Designing a nanobody against an iron-molybdenum cofactor biosynthesis protein

The starting design is a 115-residue nanobody that the calculation cannot seat in any reliable position on its target, a dinitrogenase iron-molybdenum cofactor biosynthesis protein from Bacteroidota, possibly just one domain of it. All structures and outcomes here are model predictions, and experiments might tell a different story.

Target sequence: MIAITSTGNTLLAGIDKYFARCSYFLLFNETDGSHIFIENNCRTAKENAGLLAVDMLLKKGVRKVISGEFGMKVKSVLDEKKIQMILISDINKTINDIITLLKGK

Starting nanobody: EVQLVESGGGLVQTGDSLRLSCAASGSIFNIFLTAWFRQAPGKQRELVARVIFDDSIYYADFAKVRFTISRDTAKQTVYLQMSSLRPEDTAVYYCAVLDSAGIYWGQGTQVTVSS

Numbering runs sequentially along each chain, without an antibody scheme. Each round changes the binder and compares it with the parent, the best design so far.

1. What happens on changing serine 100 to arginine? This CDR3 serine has no assignable partner, since the pose is undefined. Result: The variant ranks higher and becomes the parent. Arg100 lies against the target's Leu87 and hydrogen bonds with target Ser89, including backbone to backbone. Its long side chain may cover the leucine and help hold the two main chains in register.

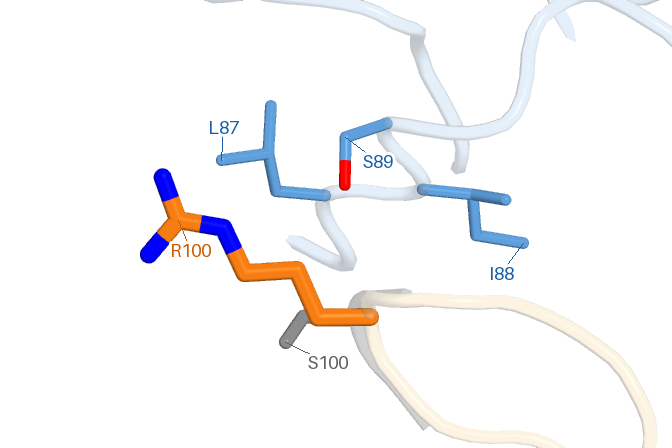
Serine 100 to arginine near target Leu87, Ile88 and Ser89, with the old side chain gray, the new one orange and target residues blue. These views use one predicted model apiece and draw its polar contacts as dashes; some don't hold up in repeat predictions, and the text doesn't count them.

2. In CDR2, Tyr58 grazes the target's Leu102 and Lys103. How does tyrosine 58 to glutamate fare? Result: The calculation disfavors it, and the parent stays. Glu58 finds no lasting partner, and the interface shifts. Binder Arg50, Phe53 and Ile103 gain contacts, while Phe37 and Leu47 lose some and Asp54 loses its salt bridge to target Lys64. Those losses may outweigh the gains.

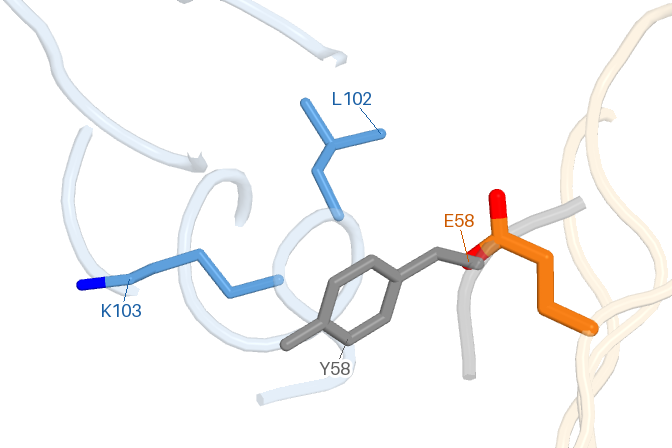
Tyrosine 58 to glutamate, with target Leu102 and Lys103.

3. What about aspartate 99 to tyrosine, at a CDR3 position that only brushes the target's Ile88? Result: The variant ranks far lower and is dropped. The model can no longer place the binder with confidence. So faint an original contact does not explain this, though an effect on the loop's shape is possible.

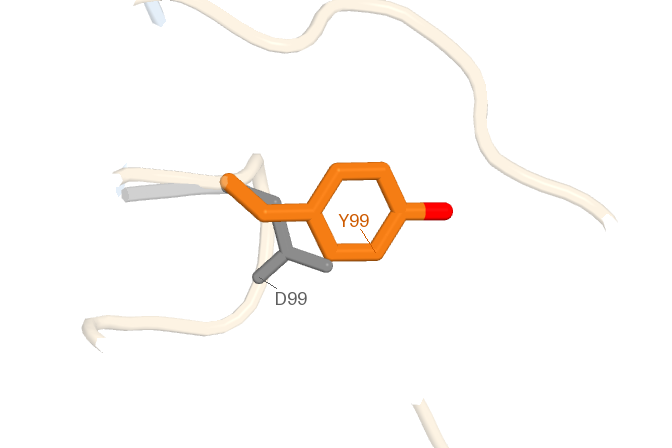
Aspartate 99 to tyrosine, with only the binder drawn.

4. Ile52 in CDR2 rests against the target's Lys64. What does isoleucine 52 to tryptophan do? Result: This change is predicted to be strongly advantageous and is carried forward. Trp52 contacts target Ile2, Lys64, Ile86 and Leu102 and hydrogen bonds to target Glu30, which also gains a salt bridge from binder Arg50. Binder Leu33, Phe37 and Leu47 give up some packing. The broad indole ring probably covers a hydrophobic patch that isoleucine cannot span.

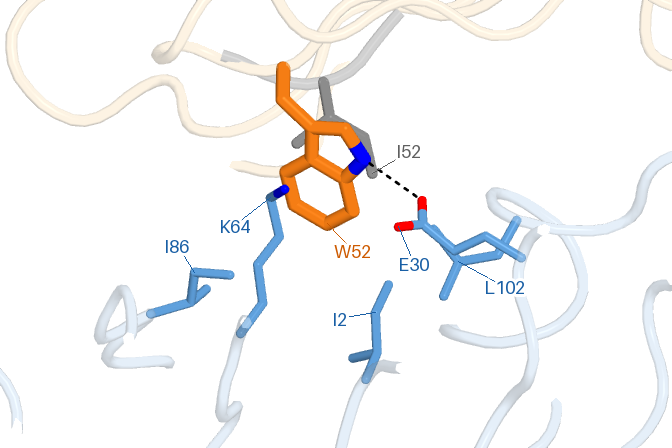
Isoleucine 52 to tryptophan among target Ile2, Glu30, Lys64, Ile86 and Leu102.

5. How does the design respond to arginine 50 to lysine, aspartate 99 to tryptophan and arginine 100 to methionine together? Arg50 in CDR2 pairs with target Glu30 and meets target Leu102 through both packing and a hydrogen bond to its backbone. Asp99 skims target Ile88, while Arg100 touches target Leu87 and bonds with Ser89. Result: The combination ranks lower and is set aside. Lys50 keeps the polar links and Met100 the bonding to Ser89, but neither retains its leucine contact, and Trp99 still only skims Ile88. Binder Leu47 and Asp54 also lose packing, while Trp52 gains some. Thinner packing may be the cost, but no single change can be blamed.

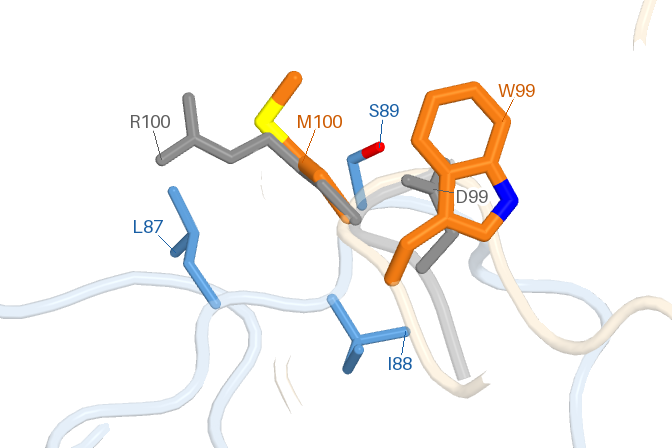
Arginine 100 to methionine and aspartate 99 to tryptophan, with target Leu87, Ile88 and Ser89.

6. What follows from tryptophan 52 to tyrosine? The indole sits among the target's Ile2, Lys64, Ile86 and Leu102 and bonds to Glu30. Result: The calculation strongly disfavors the swap, so Trp52 stays. No dependable pose remains. Tyrosine is also aromatic and can donate a hydrogen bond, which suggests that tryptophan's particular shape and donor position matter here.

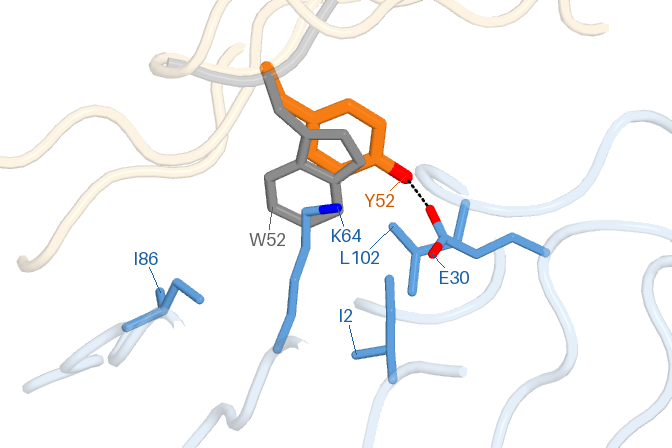
Tryptophan 52 to tyrosine, with target Ile2, Glu30, Lys64, Ile86 and Leu102.

7. The binder's Tyr58 now lies just within reach of target Glu30. Where does tyrosine 58 to arginine leave the design? Result: It ranks lower, and the parent is unchanged. Arg58 only grazes target Glu30 and Thr31, forming no salt bridge, although binder Leu47 gains packing and a backbone hydrogen bond with target Gly104. With both charges now disfavored, this position may prefer an aromatic ring.

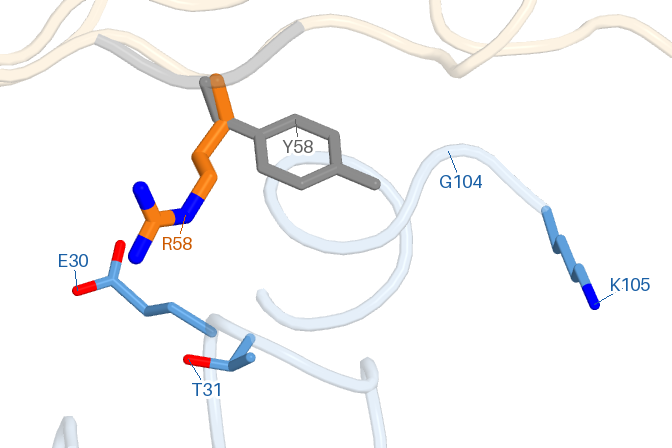
Tyrosine 58 to arginine, with target Glu30, Thr31, Gly104 and Lys105.

8. What is the effect of glycine 102 to glutamine, where CDR3 makes glancing contact with the target's Asp90? Result: The change is predicted to be damaging and is not kept. Gln102 makes an equally faint contact with target Lys93. It may sacrifice glycine's backbone freedom without earning a firm interaction in return.

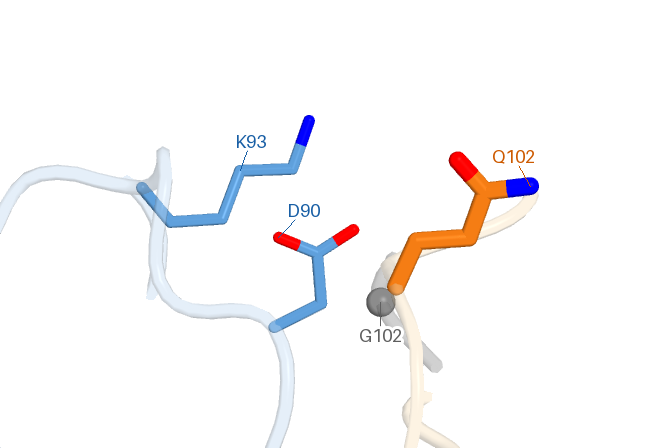
Glycine 102 to glutamine, with target Asp90 and Lys93.

9. Phe53 in CDR2 leans on the target's Gln84. What comes of phenylalanine 53 to alanine? Result: The change is predicted to be tolerated, ranking about level, and the parent keeps its place. Ala53 scarcely reaches Gln84, while binder Phe32 picks up contact with target Leu87. Either the ring contributes little or the new contact makes up for it.

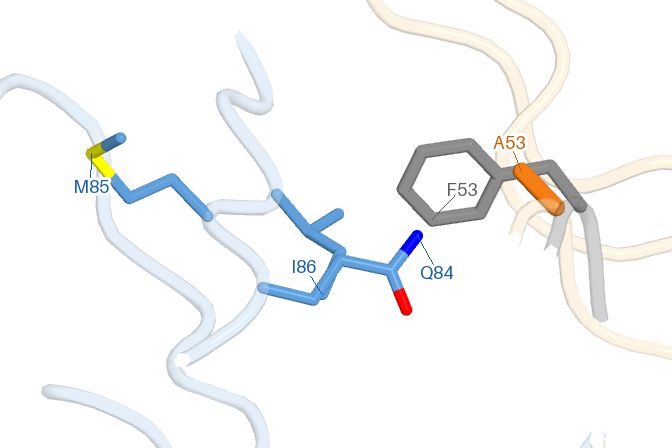
Phenylalanine 53 to alanine, with target Gln84, Met85 and Ile86.

10. How does serine 56 to aspartate compare, given that this CDR2 serine hydrogen bonds to the target's Lys64? Result: The calculation favors it, making this the new parent. Asp56 forms a salt bridge with Lys64. That charge pairing apparently outweighs both the nearby negative charge of target Glu30 and the loss of binder Asp54's contact with target Gln84.

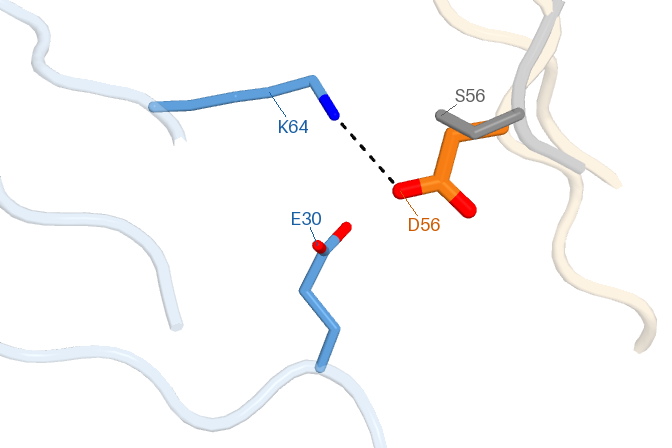
Serine 56 to aspartate, with target Glu30 and Lys64.

11. What if we change arginine 50 to phenylalanine? The arginine pairs with target Glu30, lies against target Leu102 and bonds to that leucine's backbone. Result: The design ranks far lower, and Arg50 is retained. Phe50 still touches Leu102 but can make neither polar link, and binder Leu47, Ile103 and Trp105 lose contacts too. The site appears to need a positively charged hydrogen bond donor as well as nonpolar surface.

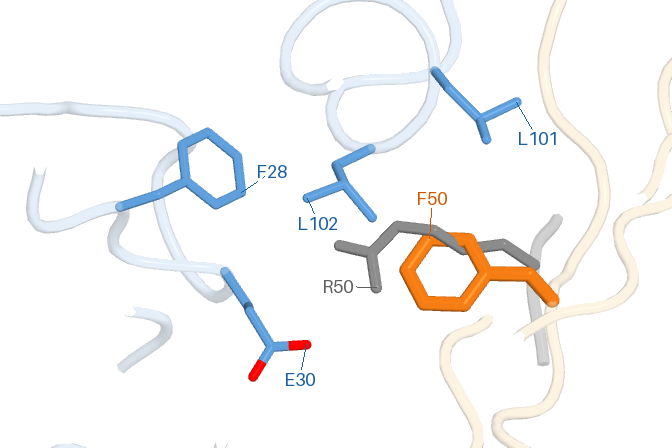
Arginine 50 to phenylalanine, with target Phe28, Glu30, Leu101 and Leu102.

12. The binder's Ile103, in CDR3, nestles against target Lys93, Asp97, Ile98 and Leu101. What does isoleucine 103 to tyrosine bring? Result: This is predicted to be severely damaging, and the parent stands. Tyr103 adds a hydrogen bond to Asp97 and keeps the other neighbors except Ile98. A long, flat ring may fit this helix surface less well than a compact branched chain, though the contacts hardly account for so large a drop.

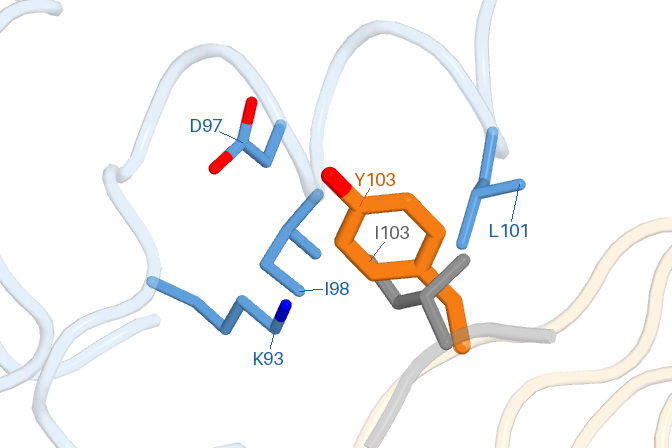
Isoleucine 103 to tyrosine, with target Lys93, Asp97, Ile98 and Leu101.

13. Asp54 in CDR2 forms a salt bridge with the target's Lys64. How does aspartate 54 to glutamine turn out? Result: The variant ranks lower and goes no further. Gln54 holds no consistent contact with the target. The lost charge is the likely reason, even with binder Asp56 available to the same lysine.

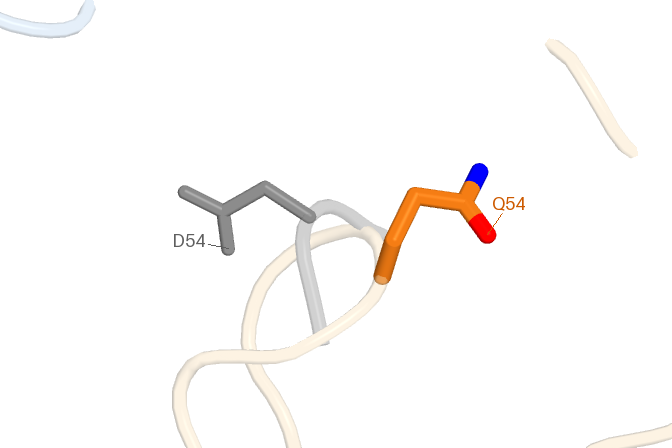
Aspartate 54 to glutamine, with the old binder laid onto the new pose.

14. What do tyrosine 58 to tryptophan, aspartate 99 to serine and glycine 102 to aspartate do together? In this parent, the binder's Tyr58 and Gly102 have no stable partners, and Asp99 brushes target Ile88. Result: The set is favored by the calculation, and all three changes pass into the new parent. Trp58 reaches target Gly104, Ser99 still brushes Ile88, and Asp102 forms a salt bridge with target Lys93 despite the like charge of target Asp90 nearby. Binder Asp54 regains contact with target Gln84. The larger ring and the new charge pair are both plausible contributors, but neither is tested alone.

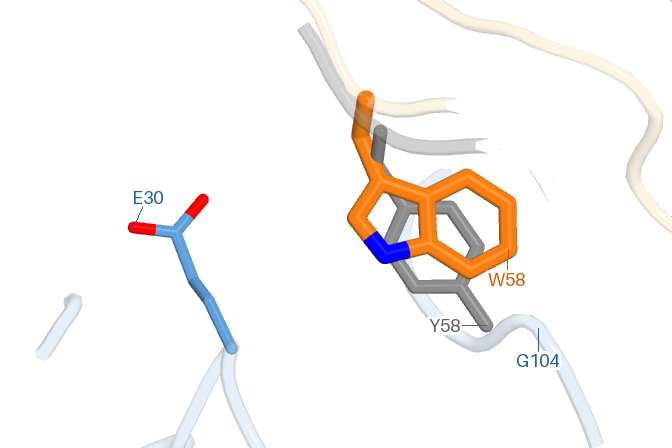
Tyrosine 58 to tryptophan, with target Glu30 and Gly104.

15. Binder Asp54 now both pairs with target Lys64 and touches target Gln84. What happens with aspartate 54 to tryptophan? Result: The calculation disfavors it, so the aspartate remains. Trp54 lies against target Gln84 and Ile86, but the salt bridge is gone and binder Phe53 loses contact with those same residues. As with glutamine, a neutral side chain seems unable to replace the charge pair.

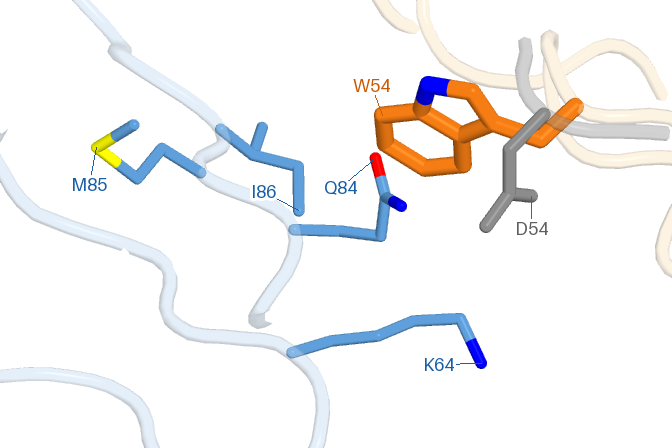
Aspartate 54 to tryptophan, with target Lys64, Gln84, Met85 and Ile86.

16. And isoleucine 103 to glycine? In this parent, the isoleucine sits against the target's Lys93, Asp97 and Leu101. Result: The variant ranks far lower and is discarded. Its placement on the target becomes uncertain. Removing the side chain probably takes away a hydrophobic anchor and loosens CDR3, and together with the tyrosine result this points to a need for the right size and shape.

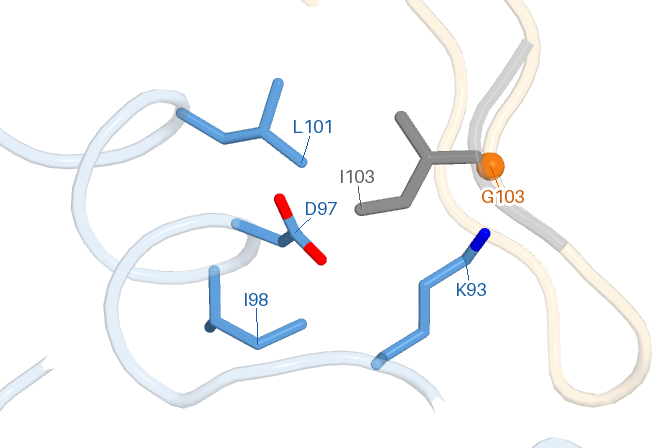
Isoleucine 103 to glycine laid onto the parent's pose, with target Lys93, Asp97, Ile98 and Leu101.

The best design overall is the parent from round 14. It ranks far higher than the start, has a confidently predicted interface, and carries Trp52, Asp56, Trp58, Ser99, Arg100 and Asp102.

Final nanobody: EVQLVESGGGLVQTGDSLRLSCAASGSIFNIFLTAWFRQAPGKQRELVARVWFDDDIWYADFAKVRFTISRDTAKQTVYLQMSSLRPEDTAVYYCAVLSRADIYWGQGTQVTVSS

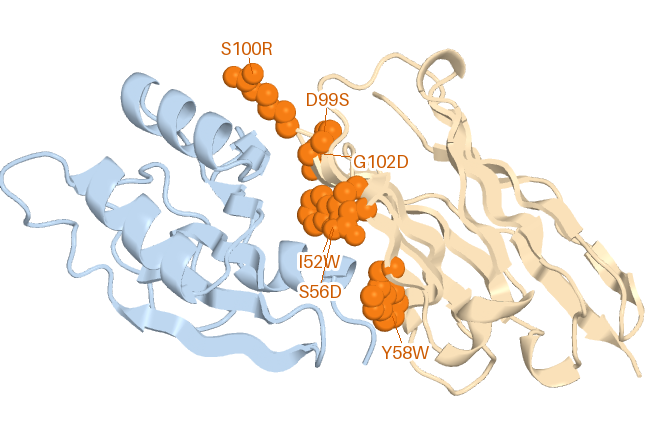
The whole final complex, with the target pale blue, the binder pale orange and side chains that differ from the start as orange spheres.

What, then, does this target want from a binder? The predictions favor close coverage of its hydrophobic strand and helix surface. Tryptophan at binder position 52 spans target Ile2, Ile86 and Leu102, and isoleucine at 103 fits the helix at target Asp97 and Leu101. Binder Leu33, Phe37, Leu98 and Trp105 also gather on that leucine, though none is tested here.

Around this core, the predictions favor matched charges and backbone hydrogen bonds: arginine at binder position 50 for target Glu30 and Leu102, aspartates at 54 and 56 for target Lys64, and arginine at 100 along target Leu87 and Ser89. Binder Trp58, Ser99 and Asp102 are supported only as a group, while position 53 tolerates alanine.

The calculations argue against tyrosine at binder positions 52, 99 or 103, glycine at 103, glutamine at 102, and glutamate or arginine at 58. They also disfavor trading the salt bridges at 50 or 54 for neutral side chains, even when the replacement still touches the target.